A leucine just past the end of a helix was the landmark of this site, with the starting nanobody's CDR2 gathered around it. The target was a WYL domain-containing protein from Oscillospiraceae. Every structure and binding effect described here was computed, and none was measured.

Target sequence: MSIRAKGRRRIIVGEKTYLWYVALDADSPYRMLHILSEDKRLILSCPLRIQPAYAISKGRLFQGKATNGCWNRYVLPFAIPDEISPKFVEKLILWATLEHNASPVHSSDAPV

Starting nanobody (VHH): EVQLVESGGGLVQAGGSLRLSCVASGITLSNAFMAWYRQPPGNERDWVATIFIGRTKYADSVKGRFTVSRDNAKNTLYLQMNSLEPEDTATYYCWDLDNDIWGQGTLVTVSS

Predicted complex (target, then binder):
Amino acid sequence: MSIRAKGRRRIIVGEKTYLWYVALDADSPYRMLHILSEDKRLILSCPLRIQPAYAISKGRLFQGKATNGCWNRYVLPFAIPDEISPKFVEKLILWATLEHNASPVHSSDAPV
Amino acid sequence: EVQLVESGGGLVQAGGSLRLSCVASGITLSNAFMAWYRQPPGNERDWVATIFIGRTKYADSVKGRFTVSRDNAKNTLYLQMNSLEPEDTATYYCWDLDNDIWGQGTLVTVSS
């Protein structure tokens, strides 16, 4: 009996199209949620069924800021459900594309 | 029980302004992951803006004209809409992404 990971699915979030899928990870014992923007600037992977929940960003853009394309890990401010739905994927993408508001002139701007 | 109630819609001439309100109960908006969507007549629901804590993101079609804000004392989310165009005619909804709760919507009609 052969069980294959589901194929890549398309979703429109905000004004852009993304691909997403859940697959077994070759390098870990976890199933992974993967999300890619069409321009490949946003690339996210989330291991499932772990605590604390986090996302790995491998793209060149995250939360409105350019990144170096290196592997970066961000703790999620919400839980990942046992079953991944398009609504959860939409929420995760909206979170990953949020931008900082203008800061006061004399305050630290370090992202969190 | 989480409830969201939108208000402030109405008829306005092109170039005008409106401020929509989304009053929440059952949650504290200061930490809520919230969005504004709109549904033009005969069309699907379109994303307008997202807010989480001090971070926002706007659809390109409304950037510079619409502003999301909140009043934590009144537990109310606002959408300030300036320089309204006929294409902004829609029913506007607020969405609590954490609880997957929508308000009933408020109709905005922009006449030319």

Numbering runs sequentially along each chain rather than by an antibody scheme. That leucine, target L98, formed a hydrophobic patch with P77, F78, L94 and W95, covered by binder F33, W47, T50, F52 and L97. Charged target residues lay around it: K87, E90 and K91 on the helix, and E15 and E99 in loops. Both chains have a W95, so I will say which is meant.

Trial 1 made the mutation I53Q in CDR2, where the isoleucine had no lasting contact with the target. Predicted binding was stronger, and Q53 entered the parent sequence, meaning the best design so far. The glutamine made no lasting contact either, so the contacts do not explain the gain.

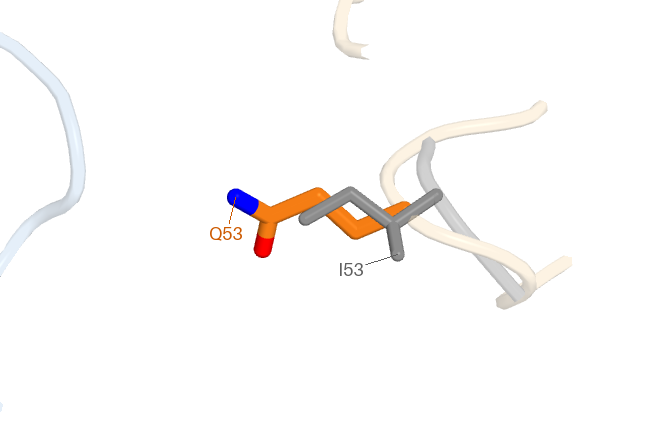
I53Q, with the old side chain gray and the new one orange; target residues, blue in close-ups, are too distant to appear here. Only one of the repeated predictions is pictured each time, with dashes for its possible hydrogen bonds; the text follows the consensus of the predictions, so the two can differ.

Trial 2 tested R55D in CDR2. The arginine hydrogen-bonded to target Q63 and lay against L98, E99 and H100. Predicted binding was essentially unchanged, and R55 stayed. The aspartate still touched target L98 and H100 and formed a hydrogen bond to H100, which may have roughly offset the contacts given up.

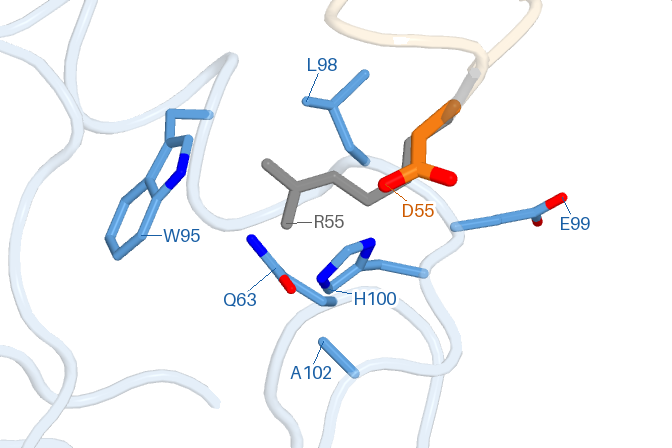
R55D beside target Q63, L98, E99 and H100.

In trial 3, K57H replaced a CDR2 lysine that rested on target L98 and E99 and formed a salt bridge with the latter. The variant was far inferior by the score and was dropped. It could not be placed reliably on the target. A short, rigid, mostly neutral ring may be a poor substitute for lysine's flexible reach along this loop.

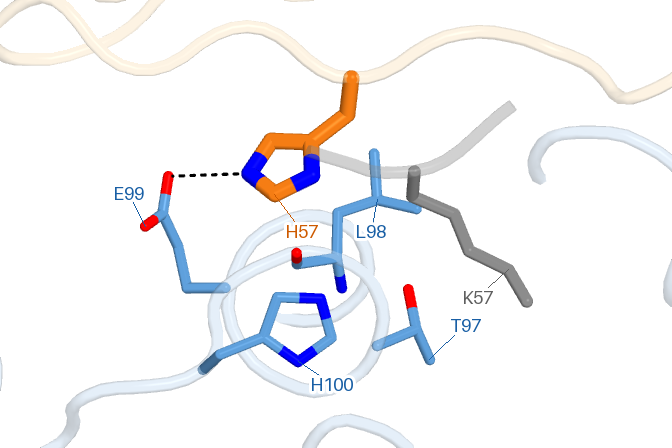
K57H with target T97, L98, E99 and H100.

Trial 4 combined F33W, R55L and W95Y. F33 in CDR1 sat among target F78, K91, L94, W95 and L98; R55 met target Q63 and the L98 to H100 loop; and the binder's W95, in CDR3, leaned on target E90. Together they were predicted to weaken binding greatly, and none was kept. No dependable complex emerged. Resizing two aromatic residues may have spoiled the fit, but this trial could not assign the blame.

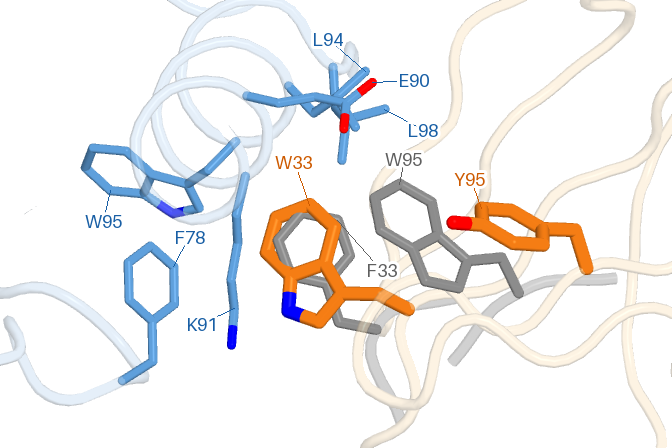
Binder F33W and W95Y among target F78, E90, K91, L94, W95 and L98.

Trial 5 introduced A59R at the end of CDR2, where alanine only grazed target E15. This was superior by the score and joined the parent sequence. The arginine lay along E15 and formed a salt bridge with it, so a long, positive side chain probably suited this acidic spot. Binder W47 also reached E15, while binder R55 lost its contact with target E99 and binder T56 lost its backbone hydrogen bond to that residue.

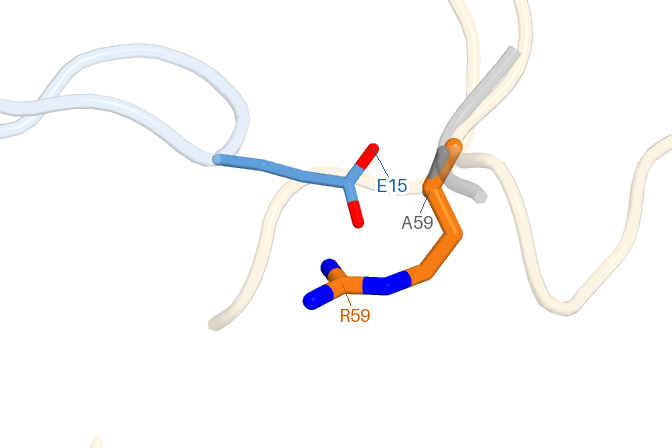
A59R next to target E15.

Trial 6 brought R59K, D98E and D100S. Each original residue made a salt bridge: R59 with target E15 and, in CDR3, D98 with target K91 and D100 with target K87. Predicted binding was much weaker, so the parent sequence stood. The binder's position was too uncertain to read new contacts. Two mutations preserved charge but altered reach, and the third removed a charge; any of them could have been responsible.

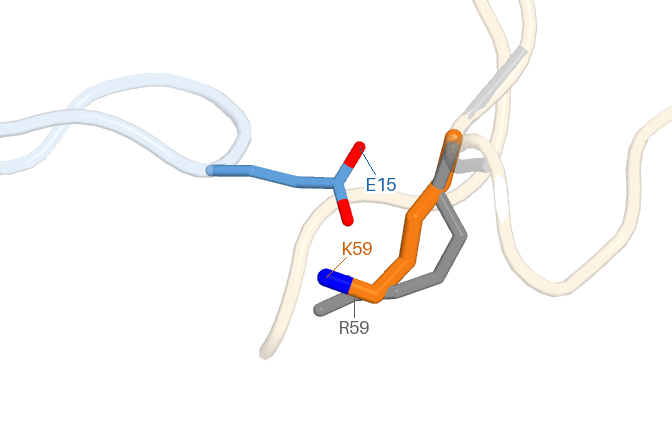
R59K near target E15, with the variant overlaid on the earlier design's pose.

Trial 7 took F33W by itself, changing the phenylalanine then in contact with target F78, K91, L94 and W95. The mutation was predicted to weaken binding sharply and was discarded. There was no trustworthy pose to inspect, but the larger indole probably did not fit the space between the helix and F78. This mutation alone could have accounted for the result of trial 4.

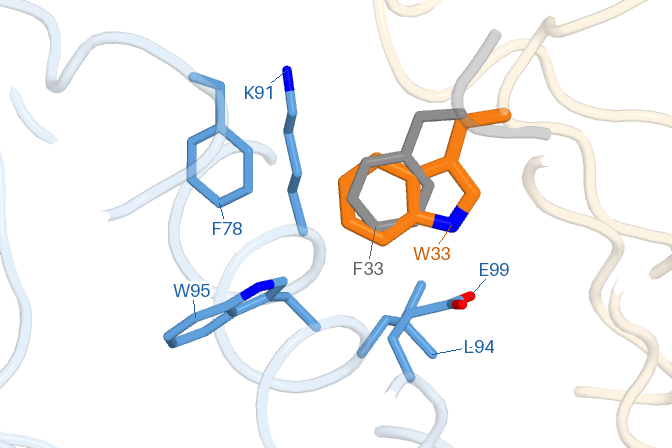
F33W with target F78, K91, L94 and W95.

Trial 8 put asparagine among those same target residues with F33N. By the score it was far inferior, and F33 remained. The modelling settled on no clear binding mode. A small polar amide would presumably leave the hydrophobic surface poorly covered while being costly to remove from water.

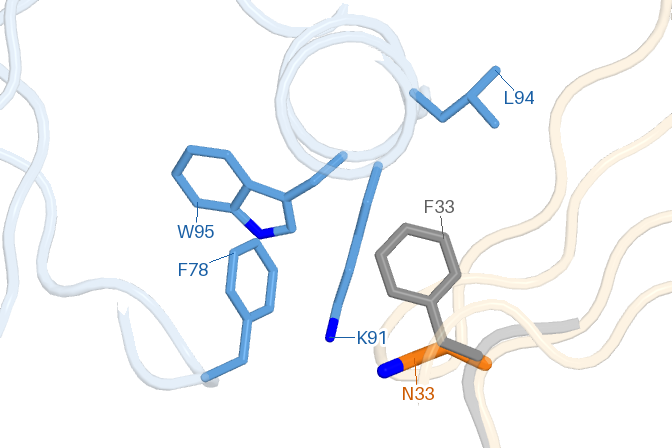
F33N overlaid on the earlier design's pose, amid target F78, K91, L94 and W95.

Trial 9 applied Q53M, R55M and D100Y. Q53 had no regular partner, R55 by then held only its hydrogen bond to target Q63, and D100 touched target K87 and formed a salt bridge with it. The set was predicted to strengthen binding, and all three mutations were carried forward.

M53 still made no lasting contact, M55 lay across target L98, E99 and H100, and Y100 rested against K87 without the salt bridge. Elsewhere, binder F33 regained target L98, binder T56 recovered its backbone hydrogen bond to E99, and binder W95 exchanged packing on target E90 for a hydrogen bond. Better packing at the edges of the site is a plausible reason, though no single mutation can be credited.

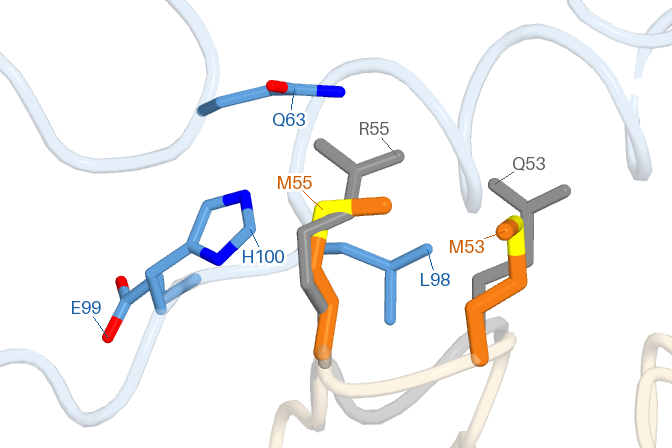
R55M and Q53M with target Q63, L98, E99 and H100, the old binder superimposed on the new pose.

Trial 10 was T50V, at a CDR2 threonine that touched target L98. Predicted binding became far weaker, and the threonine was retained. No reliable complex was obtained. Valine is nearly the same shape, with a methyl in place of the hydroxyl, so the hydroxyl may have supported the local structure, although it showed no hydrogen bond to the target.

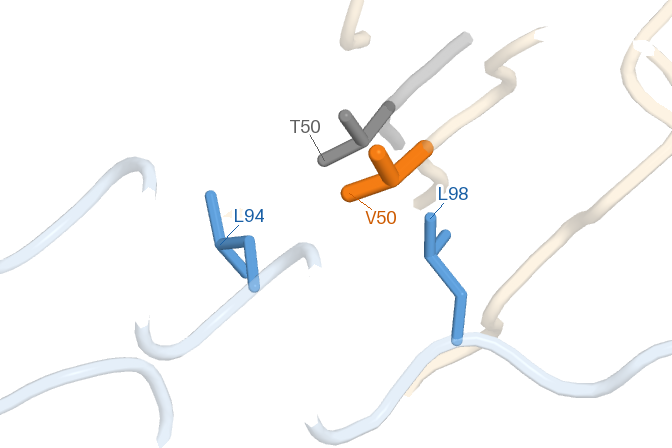
T50V beside target L94 and L98.

Trial 11, F33Y, added a hydroxyl to the ring surrounded by target F78, K91, L94, W95 and L98. The result was much inferior by the score and was set aside. It yielded no convincing pose. The likely difficulty was that the tip of the ring pointed into a snug, largely nonpolar space with neither room nor a partner for a hydroxyl.

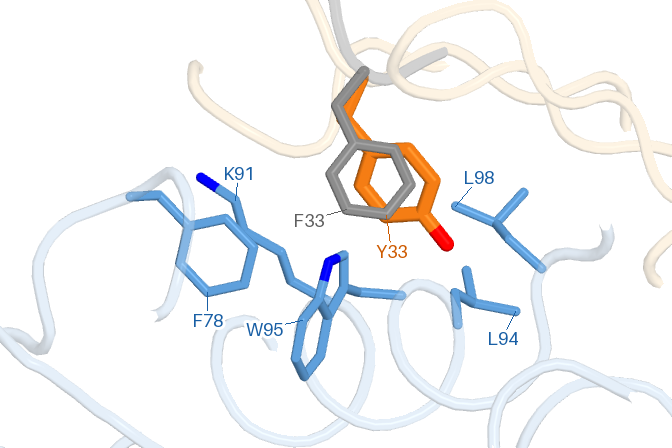
F33Y placed on the earlier design's pose, with target F78, K91, L94, W95 and L98.

In trial 12, F52I changed the CDR2 phenylalanine that covered target P77, W95 and L98. This was predicted to weaken binding severely, so F52 stayed. The variant's placement was uncertain. Isoleucine is also hydrophobic, which suggests that the reach and flat face of the ring mattered, as they often do against proline and tryptophan.

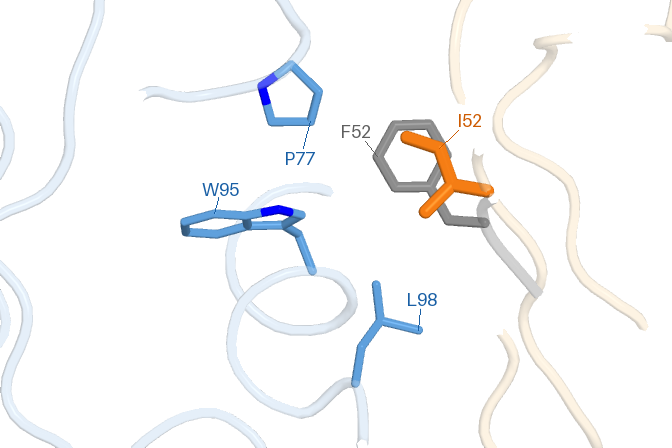
F52I facing target P77, W95 and L98.

Trial 13 made Y100E, where the tyrosine lay against target K87. Predicted binding was much weaker, and the parent sequence kept Y100. The glutamate did touch K87 and formed a salt bridge with it, and binder K63 gained another with target E99. However, binder W47 came off target L94, and binder W95 lost both its contact with K87 and its hydrogen bond to E90. The new ion pairs apparently did not repay those losses. Earlier designs had carried aspartate here, so negative charge alone is an unlikely explanation.

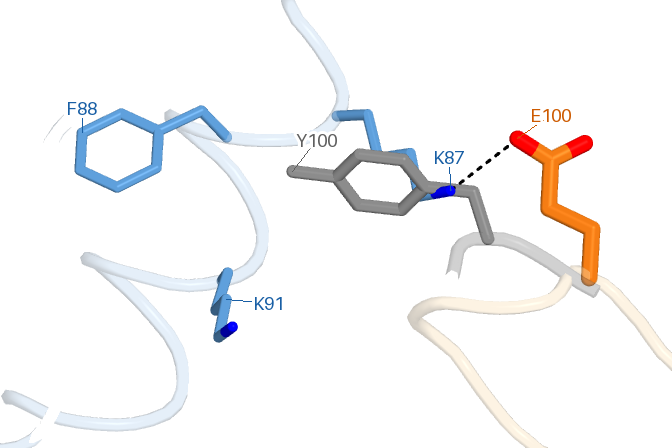
Y100E with target K87, F88 and K91.

Trial 14 grouped T50I, M55L and K57R in CDR2. All three original residues touched target L98; M55 also met E99 and H100, and K57 lay against E99 in a salt bridge. The combination was far inferior by the score and was not adopted. It gave no credible pose. Branched or bulkier groups may have crowded L98, but their separate effects are unknown.

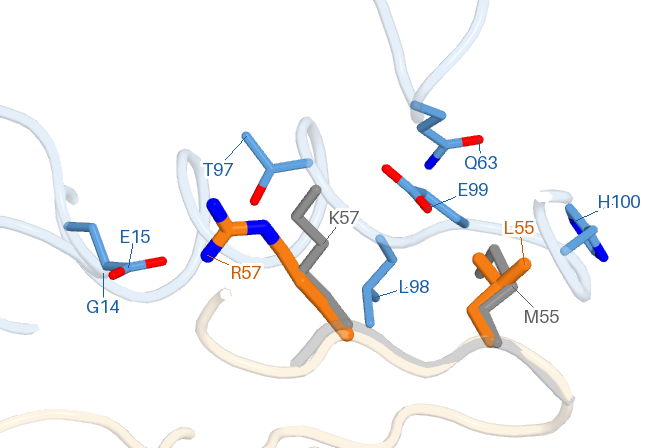
M55L and K57R overlaid on the earlier design's pose, with target T97, L98, E99 and H100.

Trial 15 used L97G to remove a CDR3 side chain that sat on the target helix at E90, K91 and L94. A large weakening of binding was predicted, and the leucine was kept. The binder found no well-defined position. Glycine probably left a gap over the helix, and it may also have made the short CDR3 more flexible.

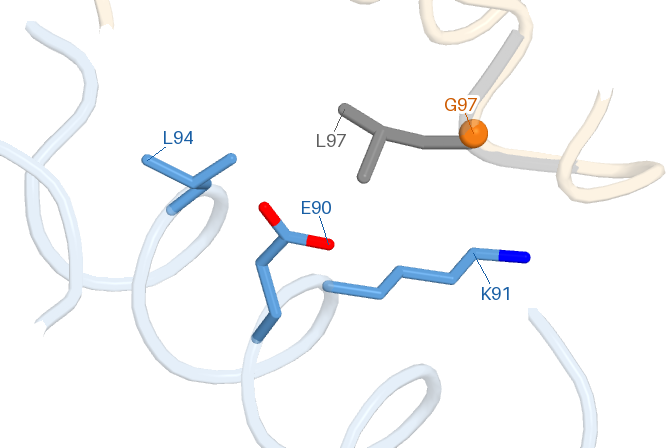
L97G on the earlier design's pose, opposite target E90, K91 and L94.

Trial 16 repeated F33W in the parent sequence from trial 9, where F33 touched target L98 as well as F78, K91, L94 and W95. Once again predicted binding was far weaker, and the mutation was rejected. No dependable pose appeared, suggesting that the intervening mutations had made no extra room for an indole.

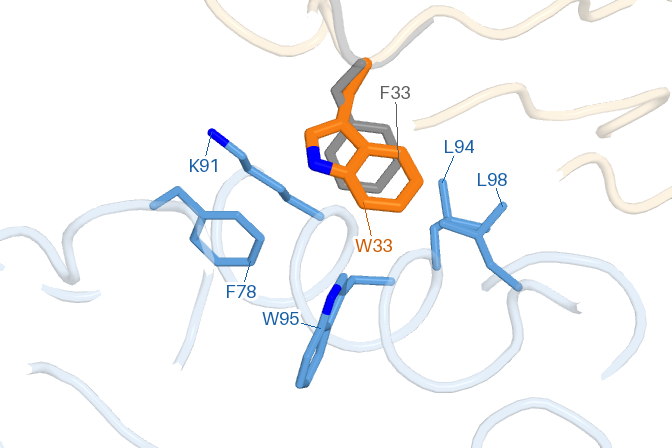
F33W superimposed on the earlier design's pose, with target F78, K91, L94, W95 and L98.

Trial 17, T50A, shortened the threonine next to target L98. It was inferior by the score, by a wide margin, and T50 stayed. The alanine only brushed target L94 and L98, and the binder shifted. Binder W47 lost target E15, while binder K57 gave up its packing and salt bridge with E99 and touched target T97. Taken with T50V, this suggests that threonine's bulk and its hydroxyl both helped to seat the binder.

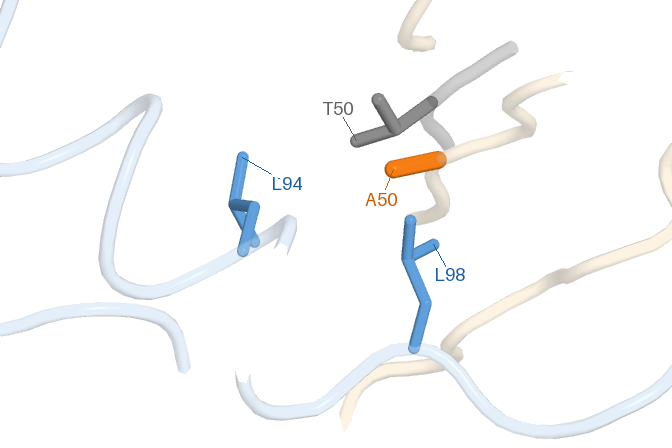
T50A near target L94 and L98.

Trial 18 made M55S, replacing the methionine that stretched over target L98, E99 and H100. Predicted binding was stronger, and the serine was adopted. It hydrogen-bonded to the backbone of E99 and to H100, against which it also rested. Binder F52 gained contact with H100, and binder K57 with target T97. Meanwhile, E99 lost its backbone hydrogen bond to binder T56 and its packing and salt bridge with K57, so that bridge was apparently dispensable here.

A small hydroxyl side chain probably allowed a close polar fit to this loop. Aspartate had also bonded to H100 in trial 2, without a gain, but it lacked the bond to the E99 backbone and sat in a different parent sequence.

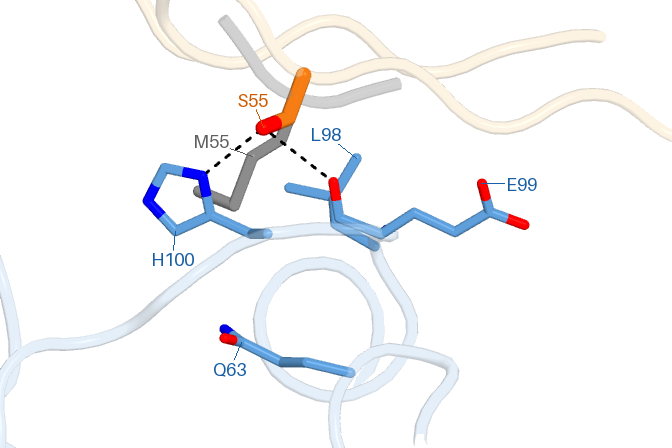
M55S alongside target Q63, L98, E99 and H100.

The design from trial 18 was the best overall. It carried I53M, R55S, A59R and D100Y, was far superior to the starting nanobody by the score, and had a confidently predicted interface.

Final sequence: EVQLVESGGGLVQAGGSLRLSCVASGITLSNAFMAWYRQPPGNERDWVATIFMGSTKYRDSVKGRFTVSRDNAKNTLYLQMNSLEPEDTATYYCWDLDNYIWGQGTLVTVSS

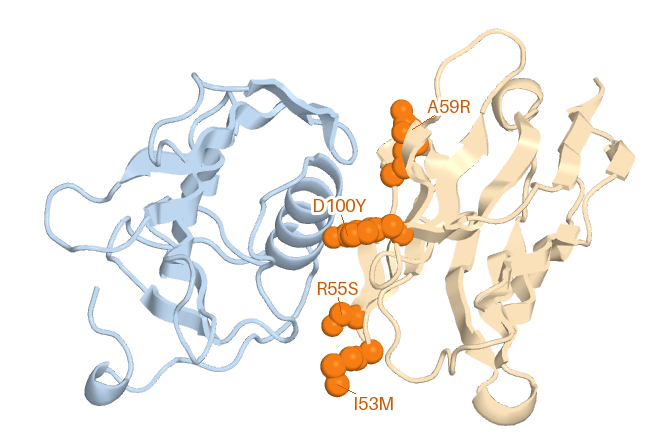
The whole final complex, with the target pale blue, the binder pale orange and the side chains that differ from the start as orange spheres.

For this target, the predictions favored a closely fitted hydrophobic core. That meant phenylalanine at binder position 33 between target F78 and the helix, phenylalanine at 52 over target P77, W95 and L98, threonine at 50 beside L98, and leucine at 97 on the helix. Lysine was preferred to histidine at 57. Binder Y37, W47, D60, W95 and D98 also made contacts in the final model, but none was mutated alone, so their requirements remain open.

At the rim, the predictions favored arginine at binder position 59 to pair with target E15, and serine at 55 to hydrogen-bond with target E99 and H100. Tyrosine at 100 against target K87 was preferred to glutamate, while position 53 had no contact to explain its preferences. They argued against enlarging, shrinking or adding polarity to the core side chains, even by changes as modest as F33Y or T50V, and against gaining a salt bridge at the expense of packing on the helix.